# Antibody variants against a DUF2019 domain-containing protein from Bacillota

Target sequence: MKNEIDKFVNACIEKGRFEELGDSKSGNKCYKIIRSVYEQLRDSGRLNELTTLLEHENPYVRLWASSYALQIVPKQAEETLEKLSAIKSVMAGFSAKITLQEWKKGNLKF

Starting antibody Fv, numbered sequentially along each chain: VH: EVQLQQSGAELVKPGASVKLSCTASGFTFTEYAIHWVKQRPEKGLEWIGRIIPETGSTKYDPKFQDKATITADTSSNTAYLQLSSLTSEDTAVYYCAGNRTAAFEYWGQGTTLTVSS VL: DIQMTQSPASLSASVGETVTITCRASGNIYGYLAWYQQKQGKSPQLLVYNADYLADGVPSRFSGSGSGTQYSLKINSLQPEDFGSYYCQHHYGDLRTFGGGTKLEIK

Modelled complex:
Amino acid sequence: MKNEIDKFVNACIEKGRFEELGDSKSGNKCYKIIRSVYEQLRDSGRLNELTTLLEHENPYVRLWASSYALQIVPKQAEETLEKLSAIKSVMAGFSAKITLQEWKKGNLKF
Amino acid sequence: EVQLQQSGAELVKPGASVKLSCTASGFTFTEYAIHWVKQRPEKGLEWIGRIIPETGSTKYDPKFQDKATITADTSSNTAYLQLSSLTSEDTAVYYCAGNRTAAFEYWGQGTTLTVSS
Amino acid sequence: DIQMTQSPASLSASVGETVTITCRASGNIYGYLAWYQQKQGKSPQLLVYNADYLADGVPSRFSGSGSGTQYSLKINSLQPEDFGSYYCQHHYGDLRTFGGGTKLEIK
């Protein structure tokens, strides 16, 4: 049986890699997988499983997991996003900064 | 030590084609995108396009779509720029550059192409 | 395609001065902007990317800033080795577009 969390993790890593390389077509395919797994977890009441990823070694996994986890564990997810936003060497840090700003304004959509 | 080593200078006649090379060492070639950049004398830098060697995926600036063909050979860690139907406007230094993060972290030494009758 | 307008085209300055080079994008590039230095007869070298992140080994007298469509490279306390050409480049999406360049000359 394929684990939805493993699928989410792999897609986050690949999305980040293709963003850094400048391949939005491949990145968009990865995003569809990320979104699909998120929707499956949301619709089955399993969003808490994303909280297991908030300390993952890969910054893109932390980015996507914390972004979706804001709606269930806002304090922990905000802390993850704050730490990510200090990372300036990859695009995940900038994305985390923007995600956190939009969340604090009440503009973030899930 | 990461290096991008480019082929030597070329002198060619108008209407010909040329194939320039860029060989990588000191990193995993398939983890990078390889870009080509044109610089005419006394002019700025122009991005031509890039290849992602792992997938063979290419992207070109529209101005170079019909001029340039970028390929890669992962077994030799070499990327190529082929320029067709050469004119005097193609006289330039051509750089290859590599990125794993969005910006061009590594640059080759440049190859001078002269198109002269 | 997003076009990059860089100014000034040339700039004369003395050692020890502070200079600023600007770059304007024709559309929002969301901070995805790099700066390169090219010394006479040499390959370009990365200075800054993601608008304000210094590449490894770049002296702290260099700094980038900006957002949206407006970006700047600042060089504090110019050194003799800082003279040469400077280029901005967006790295937003799949395309890469250079600005026209700024030649920084000793006064």

Every structure and binding outcome here comes from computation, and nothing has been measured.

## VL Tyr32Phe

VL Tyr32, in CDR-L1, packs against target Met91 and Phe94. What does removing its hydroxyl do?

Result: Predicted binding is stronger, making this the best design so far. Phenylalanine keeps both contacts, and VH Ser57 gains a hydrogen bond to target Asp23. A nonpolar ring probably suits these hydrophobic neighbours better.

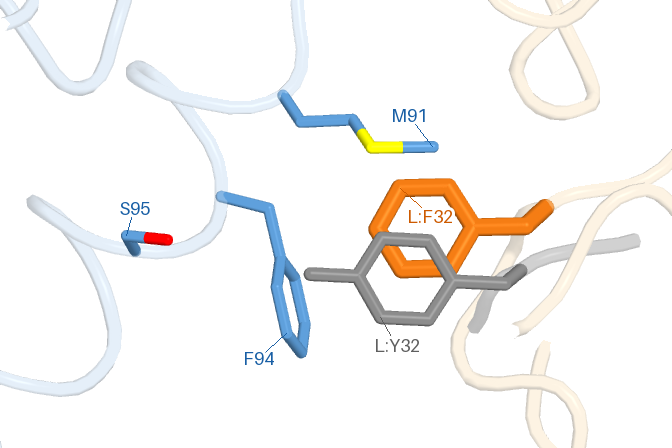
VL Tyr32Phe by target Met91 and Phe94, with the old side chain gray, the new one orange and target residues blue. Only one of the repeated predictions is pictured each time, with dashes for its possible hydrogen bonds; the text goes by what most predictions agree on, which may be fewer bonds.

## VL Tyr53Phe

VL Tyr53, in CDR-L2, rests against target Lys88 and Ser89. Can this ring spare its hydroxyl?

Result: The predicted effect is strongly negative, and tyrosine stays. The variant has no reliably modelled binding position. The hydroxyl may suit this polar loop, though no specific bond explains the loss.

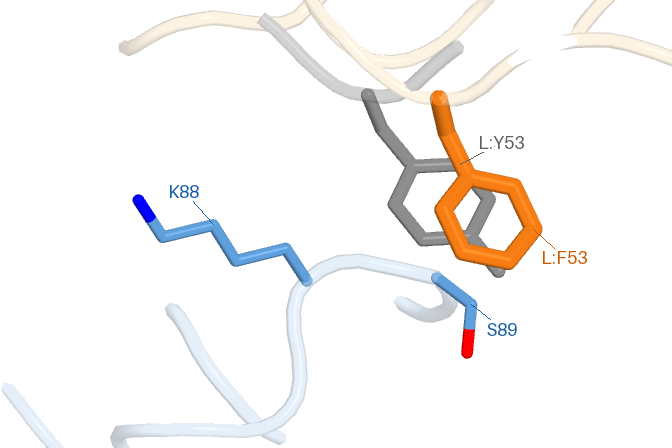
VL Tyr53Phe by target Lys88 and Ser89.

## VL Tyr30Gln

In CDR-L1, VL Tyr30 lies against target Phe94. Does this contact need a ring?

Result: Predicted binding is essentially unchanged, so the replacement is not kept. Glutamine also reaches target Phe94, suggesting that the ring is dispensable. VH Ala33 loses its packing with target Leu21.

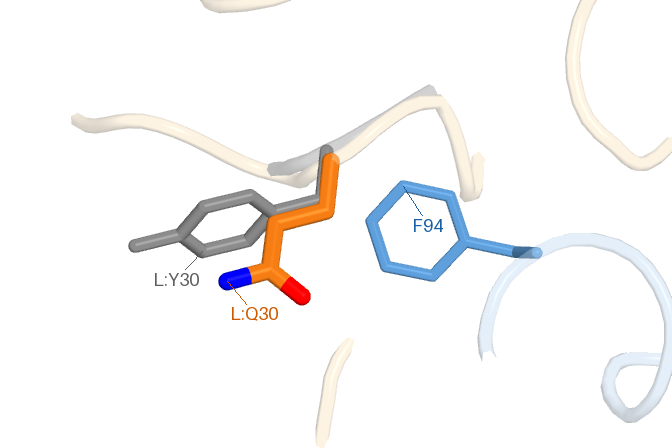
VL Tyr30Gln by target Phe94.

## VH Thr55Ile

VH Thr55, in CDR-H2, touches target Phe18. How does isoleucine compare?

Result: With stronger predicted binding, this becomes the best design so far. The partner is the same, but a larger, wholly nonpolar side chain likely covers its ring better.

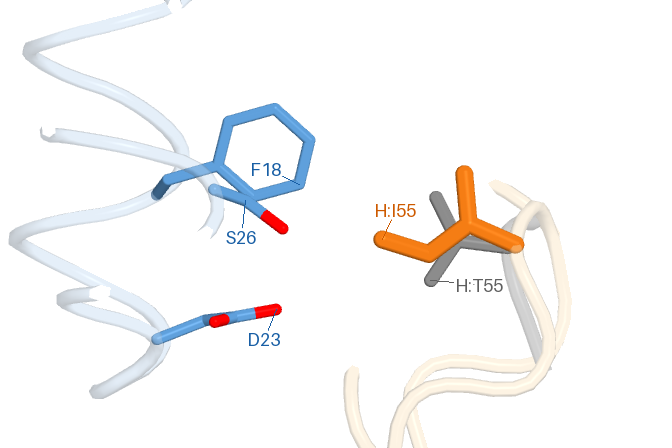
VH Thr55Ile by target Phe18, Asp23 and Ser26.

## VL Asp52Ile

VL Asp52, in CDR-L2, packs against target Lys88 and forms a salt bridge with it. What happens with a hydrophobic residue here?

Result: Predicted binding is weaker, and aspartate stays. Isoleucine makes no lasting target contact, so the missing charge pair is the likely cause. VL Asn50 gains a hydrogen bond to the backbone of target Ser89, but VL Tyr49 loses one, and VH Ala33 and Ala102 also lose contacts.

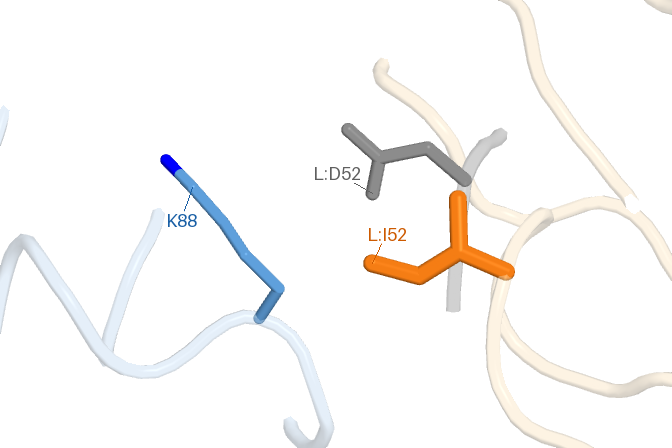
VL Asp52Ile by target Lys88.

## VH Arg100Lys

VH Arg100, in CDR-H3, only grazes target Glu20 and Leu21. Does the type of positive side chain matter?

Result: The predicted effect is about neutral, and arginine is retained. Lysine is equally peripheral, so neither seems to contribute much.

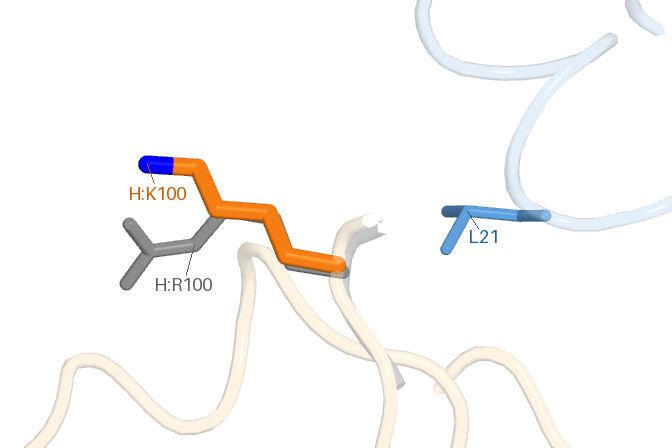
VH Arg100Lys by target Leu21.

## VL Tyr53His

Can histidine take over VL Tyr53's packing against target Lys88 and Ser89?

Result: Predicted binding is far weaker, and the variant is dropped. As with phenylalanine, its placement on the target is uncertain. The site may need both tyrosine's reach and its polar tip.

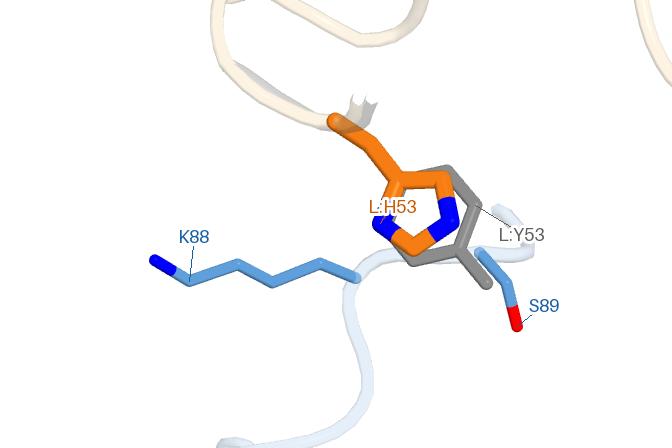
VL Tyr53His, overlaid on the earlier design's pose, by target Lys88 and Ser89.

## VH Glu31Lys and VH Glu54Asp

VH Glu31, in CDR-H1, brushes target Leu21, while VH Glu54, in CDR-H2, forms a salt bridge with target Arg17. What follows from reversing the first charge and shortening the second side chain?

Result: The predicted effect is positive, and both replacements enter the best design so far. VH Lys31 forms a salt bridge with target Glu14, packs against target Arg17 and hydrogen-bonds to it through backbone. VH Asp54 keeps the bridge to target Arg17. These attractions apparently outweigh the like charges now close together: VH Lys31 with target Arg17, and VH Asp54 with target Glu14. Neither replacement can be credited alone.

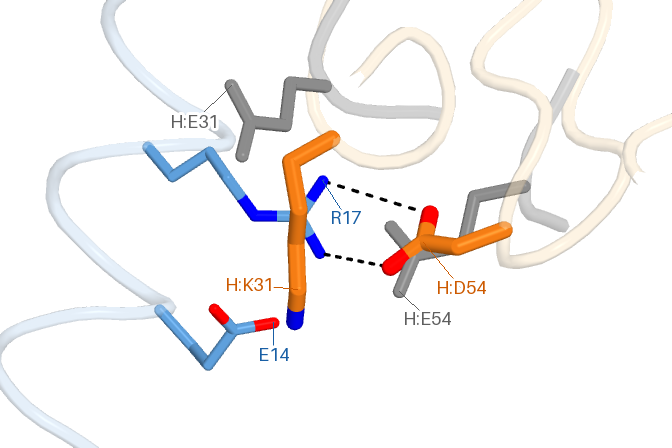
VH Glu31Lys and Glu54Asp by target Glu14 and Arg17.

## VH Ala102Ser

VH Ala102, in CDR-H3, makes a backbone hydrogen bond to target Glu20. What does adding a hydroxyl do?

Result: Alanine stays, because predicted binding is weaker with serine. Packing against target Glu20 replaces the hydrogen bond, and VL Tyr49 loses its bond to target Ser89. The hydroxyl may nudge the loop out of position.

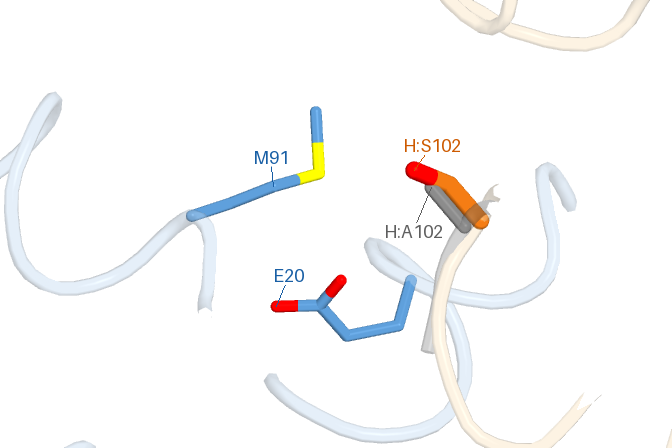
VH Ala102Ser by target Glu20 and Met91.

## VH Lys31Glu and VH Thr101Trp

VH Lys31 engages target Glu14 and Arg17, while VH Thr101, in CDR-H3, lightly touches target Glu20, Leu21, Ser89 and Val90. How does restoring glutamate while adding a large ring fare?

Result: The pair has a negative predicted effect and is discarded. VH Glu31 only skims target Arg17 and Leu21, and VH Trp101 packs against target Glu20 and Val90. The lost salt bridge, the added bulk or both could be responsible.

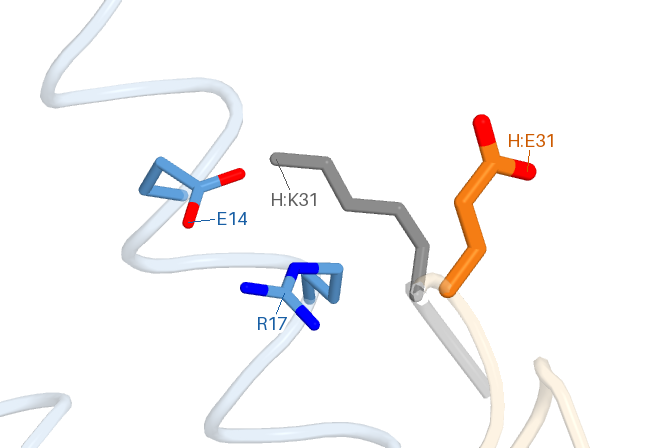
VH Lys31Glu by target Glu14 and Arg17.

## VL Asn50Leu

VL Asn50, in CDR-L2, hydrogen-bonds to the backbone of target Lys88. Can a nonpolar residue of similar size stand in?

Result: Predicted binding is weaker, so asparagine remains. Leucine packs against target Ser89 but cannot make that bond, and VL Tyr49 loses its bond to target Ser89. Although VH Ala102 gains a backbone-to-backbone bond with target Glu20, the loop's exposed backbone seems to need polar partners.

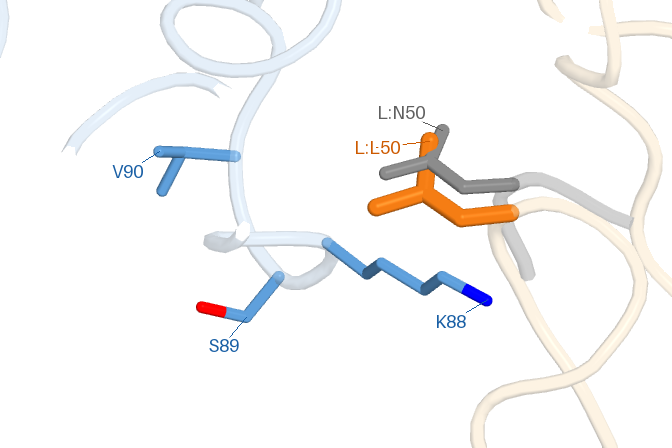
VL Asn50Leu by target Lys88, Ser89 and Val90.

## VH Asp54Gln

VH Asp54 pairs with target Arg17 but sits near negatively charged target Glu14. What does a neutral side chain do?

Result: The predicted effect is negative, and aspartate is kept. Glutamine hydrogen-bonds to target Arg17, suggesting that the salt bridge is worth more than relief from the repulsion.

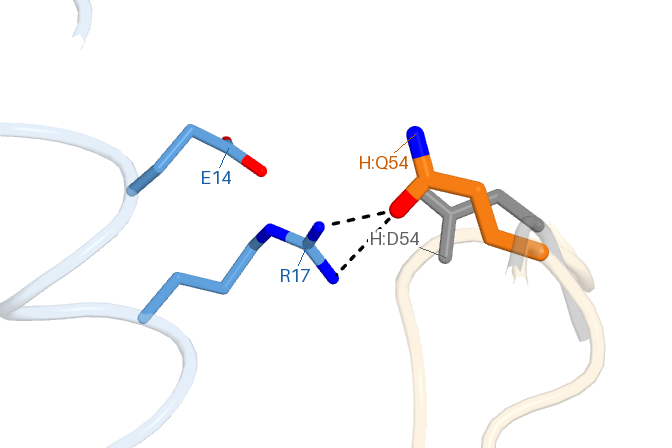
VH Asp54Gln by target Glu14 and Arg17.

## VH Ile55Gly

VH Ile55 packs against target Phe18. What happens without its side chain?

Result: Predicted binding is much weaker, and isoleucine stays. Glycine holds no steady contact, VH Lys31 loses its packing and hydrogen bond with target Arg17, and the bonding between VH Ala102 and target Glu20 shifts. Lost hydrophobic contact and a looser loop may both contribute.

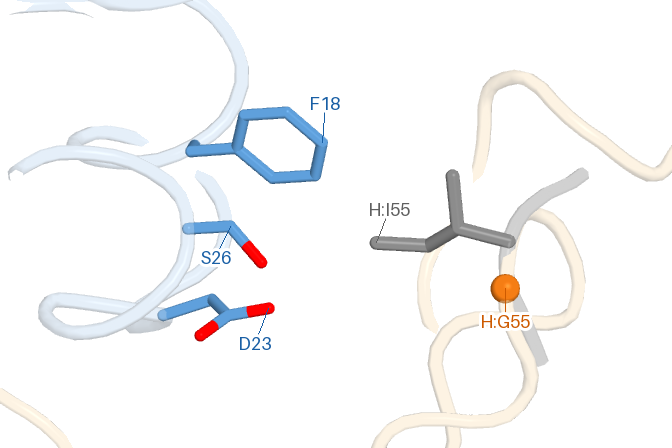
VH Ile55Gly by target Phe18, Asp23 and Ser26.

## VH Ala33Gly

In CDR-H1, VH Ala33 sits against target Leu21. What does removing its methyl group do?

Result: Predicted binding is stronger, giving a new best design so far. Glycine hardly touches target Leu21, so the contacts do not explain the gain. Extra room or backbone freedom may help.

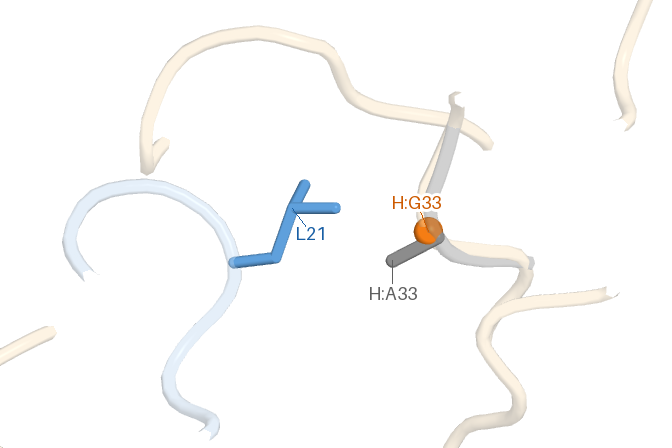
VH Ala33Gly by target Leu21.

## VH Ile55His

Does histidine match VH Ile55 as a partner for target Phe18?

Result: The predicted effect is negative, so isoleucine remains. Histidine still packs there, but like threonine it is more polar, and probably suits the ring less well.

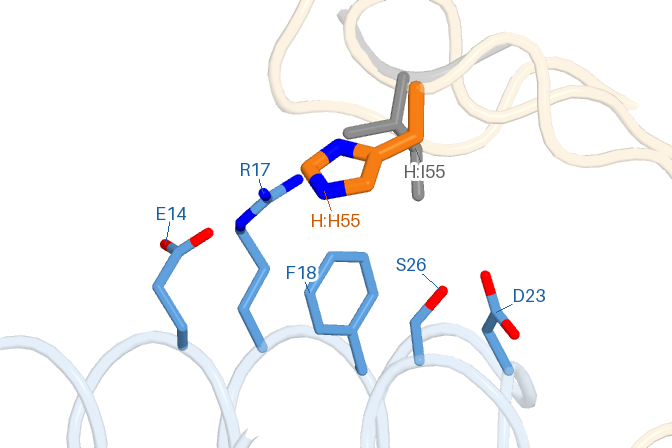
VH Ile55His by target Phe18 and neighbours including Arg17 and Asp23.

## VH Thr101Trp

VH Thr101 now makes only glancing contact with target Glu20, Ser89 and Val90. How does tryptophan fare on its own?

Result: Predicted binding is far weaker, and threonine stays. Tryptophan packs against target Glu20 and Val90, and VL Arg96 gains a bond to the backbone of target Glu20. However, VH Ala102 and VL Tyr49 lose their hydrogen bonds, and VL Asp94 stops packing against target Asp23. The bulky ring probably displaces its neighbours.

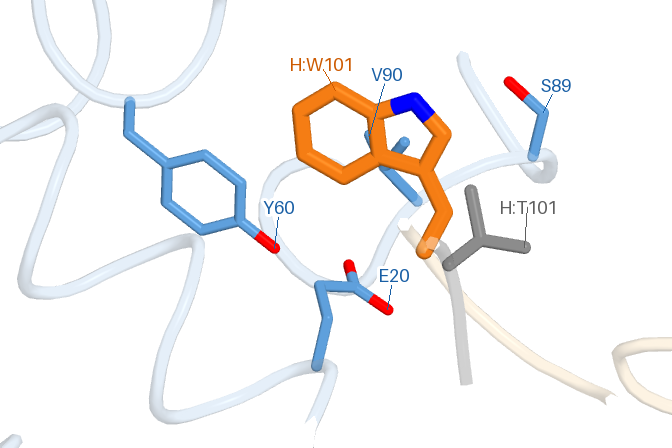
VH Thr101Trp by target Glu20, Tyr60, Ser89 and Val90.

## VH Thr30Asn

VH Thr30, in CDR-H1, is just within reach of target Arg17. Does asparagine make a difference?

Result: Predicted binding stays about level, and the replacement is not adopted. Asparagine's contact is just as faint, consistent with a position at the interface's edge.

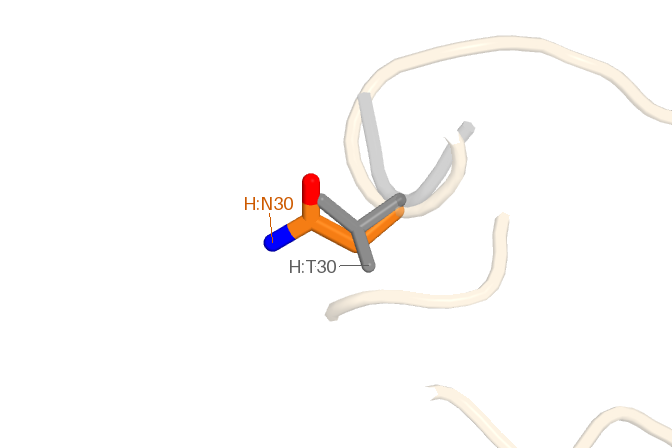
VH Thr30Asn, with no target residue near enough to draw.

## The final design

The overall best carries VL Tyr32Phe and VH Glu31Lys, Ala33Gly, Glu54Asp and Thr55Ile. Its predicted binding is much stronger than the starting design's, and its interface is modelled with confidence.

Final sequence: VH: EVQLQQSGAELVKPGASVKLSCTASGFTFTKYGIHWVKQRPEKGLEWIGRIIPDIGSTKYDPKFQDKATITADTSSNTAYLQLSSLTSEDTAVYYCAGNRTAAFEYWGQGTTLTVSS VL: DIQMTQSPASLSASVGETVTITCRASGNIYGFLAWYQQKQGKSPQLLVYNADYLADGVPSRFSGSGSGTQYSLKINSLQPEDFGSYYCQHHYGDLRTFGGGTKLEIK

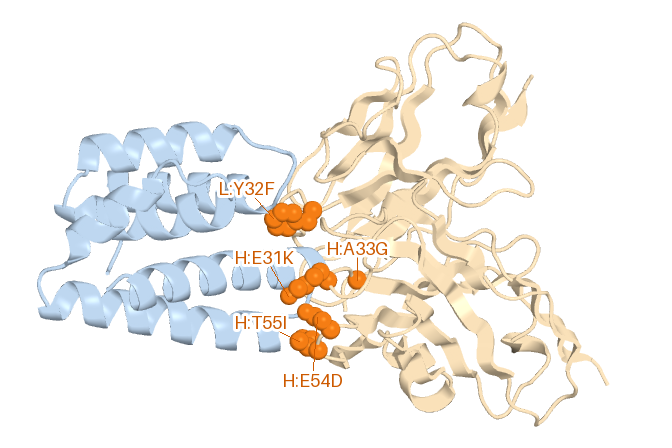
The final complex, with the target pale blue, the binder pale orange and side chains changed from the start as orange spheres.

## What this target wants from a binder

The predictions favor nonpolar partners for the target's hydrophobic helix residues: VH Ile55 against Phe18, and VL Phe32 against Met91 and Phe94. They favor opposite charges for target Arg17 and Lys88, supplied by VH Asp54 and VL Asp52. VH Lys31 pairs with target Glu14, though its benefit is never isolated.

The target's Lys88–Ser89 loop is best served by polar VL Asn50 and especially VL Tyr53. VH Arg50, VH Ser57, VL Tyr49 and VL Asp94 also supply hydrogen bonds to the target, but no variant tests them.

Near target Glu20 and Leu21, the predictions favor small residues: VH Gly33, Thr101 and Ala102. VH Thr30, VH Arg100 and VL Tyr30 tolerate the replacements tried. The changes to avoid are altering VL Tyr53, removing the side chain of VH Ile55, putting tryptophan at VH position 101, and neutralizing either salt-bridging aspartate.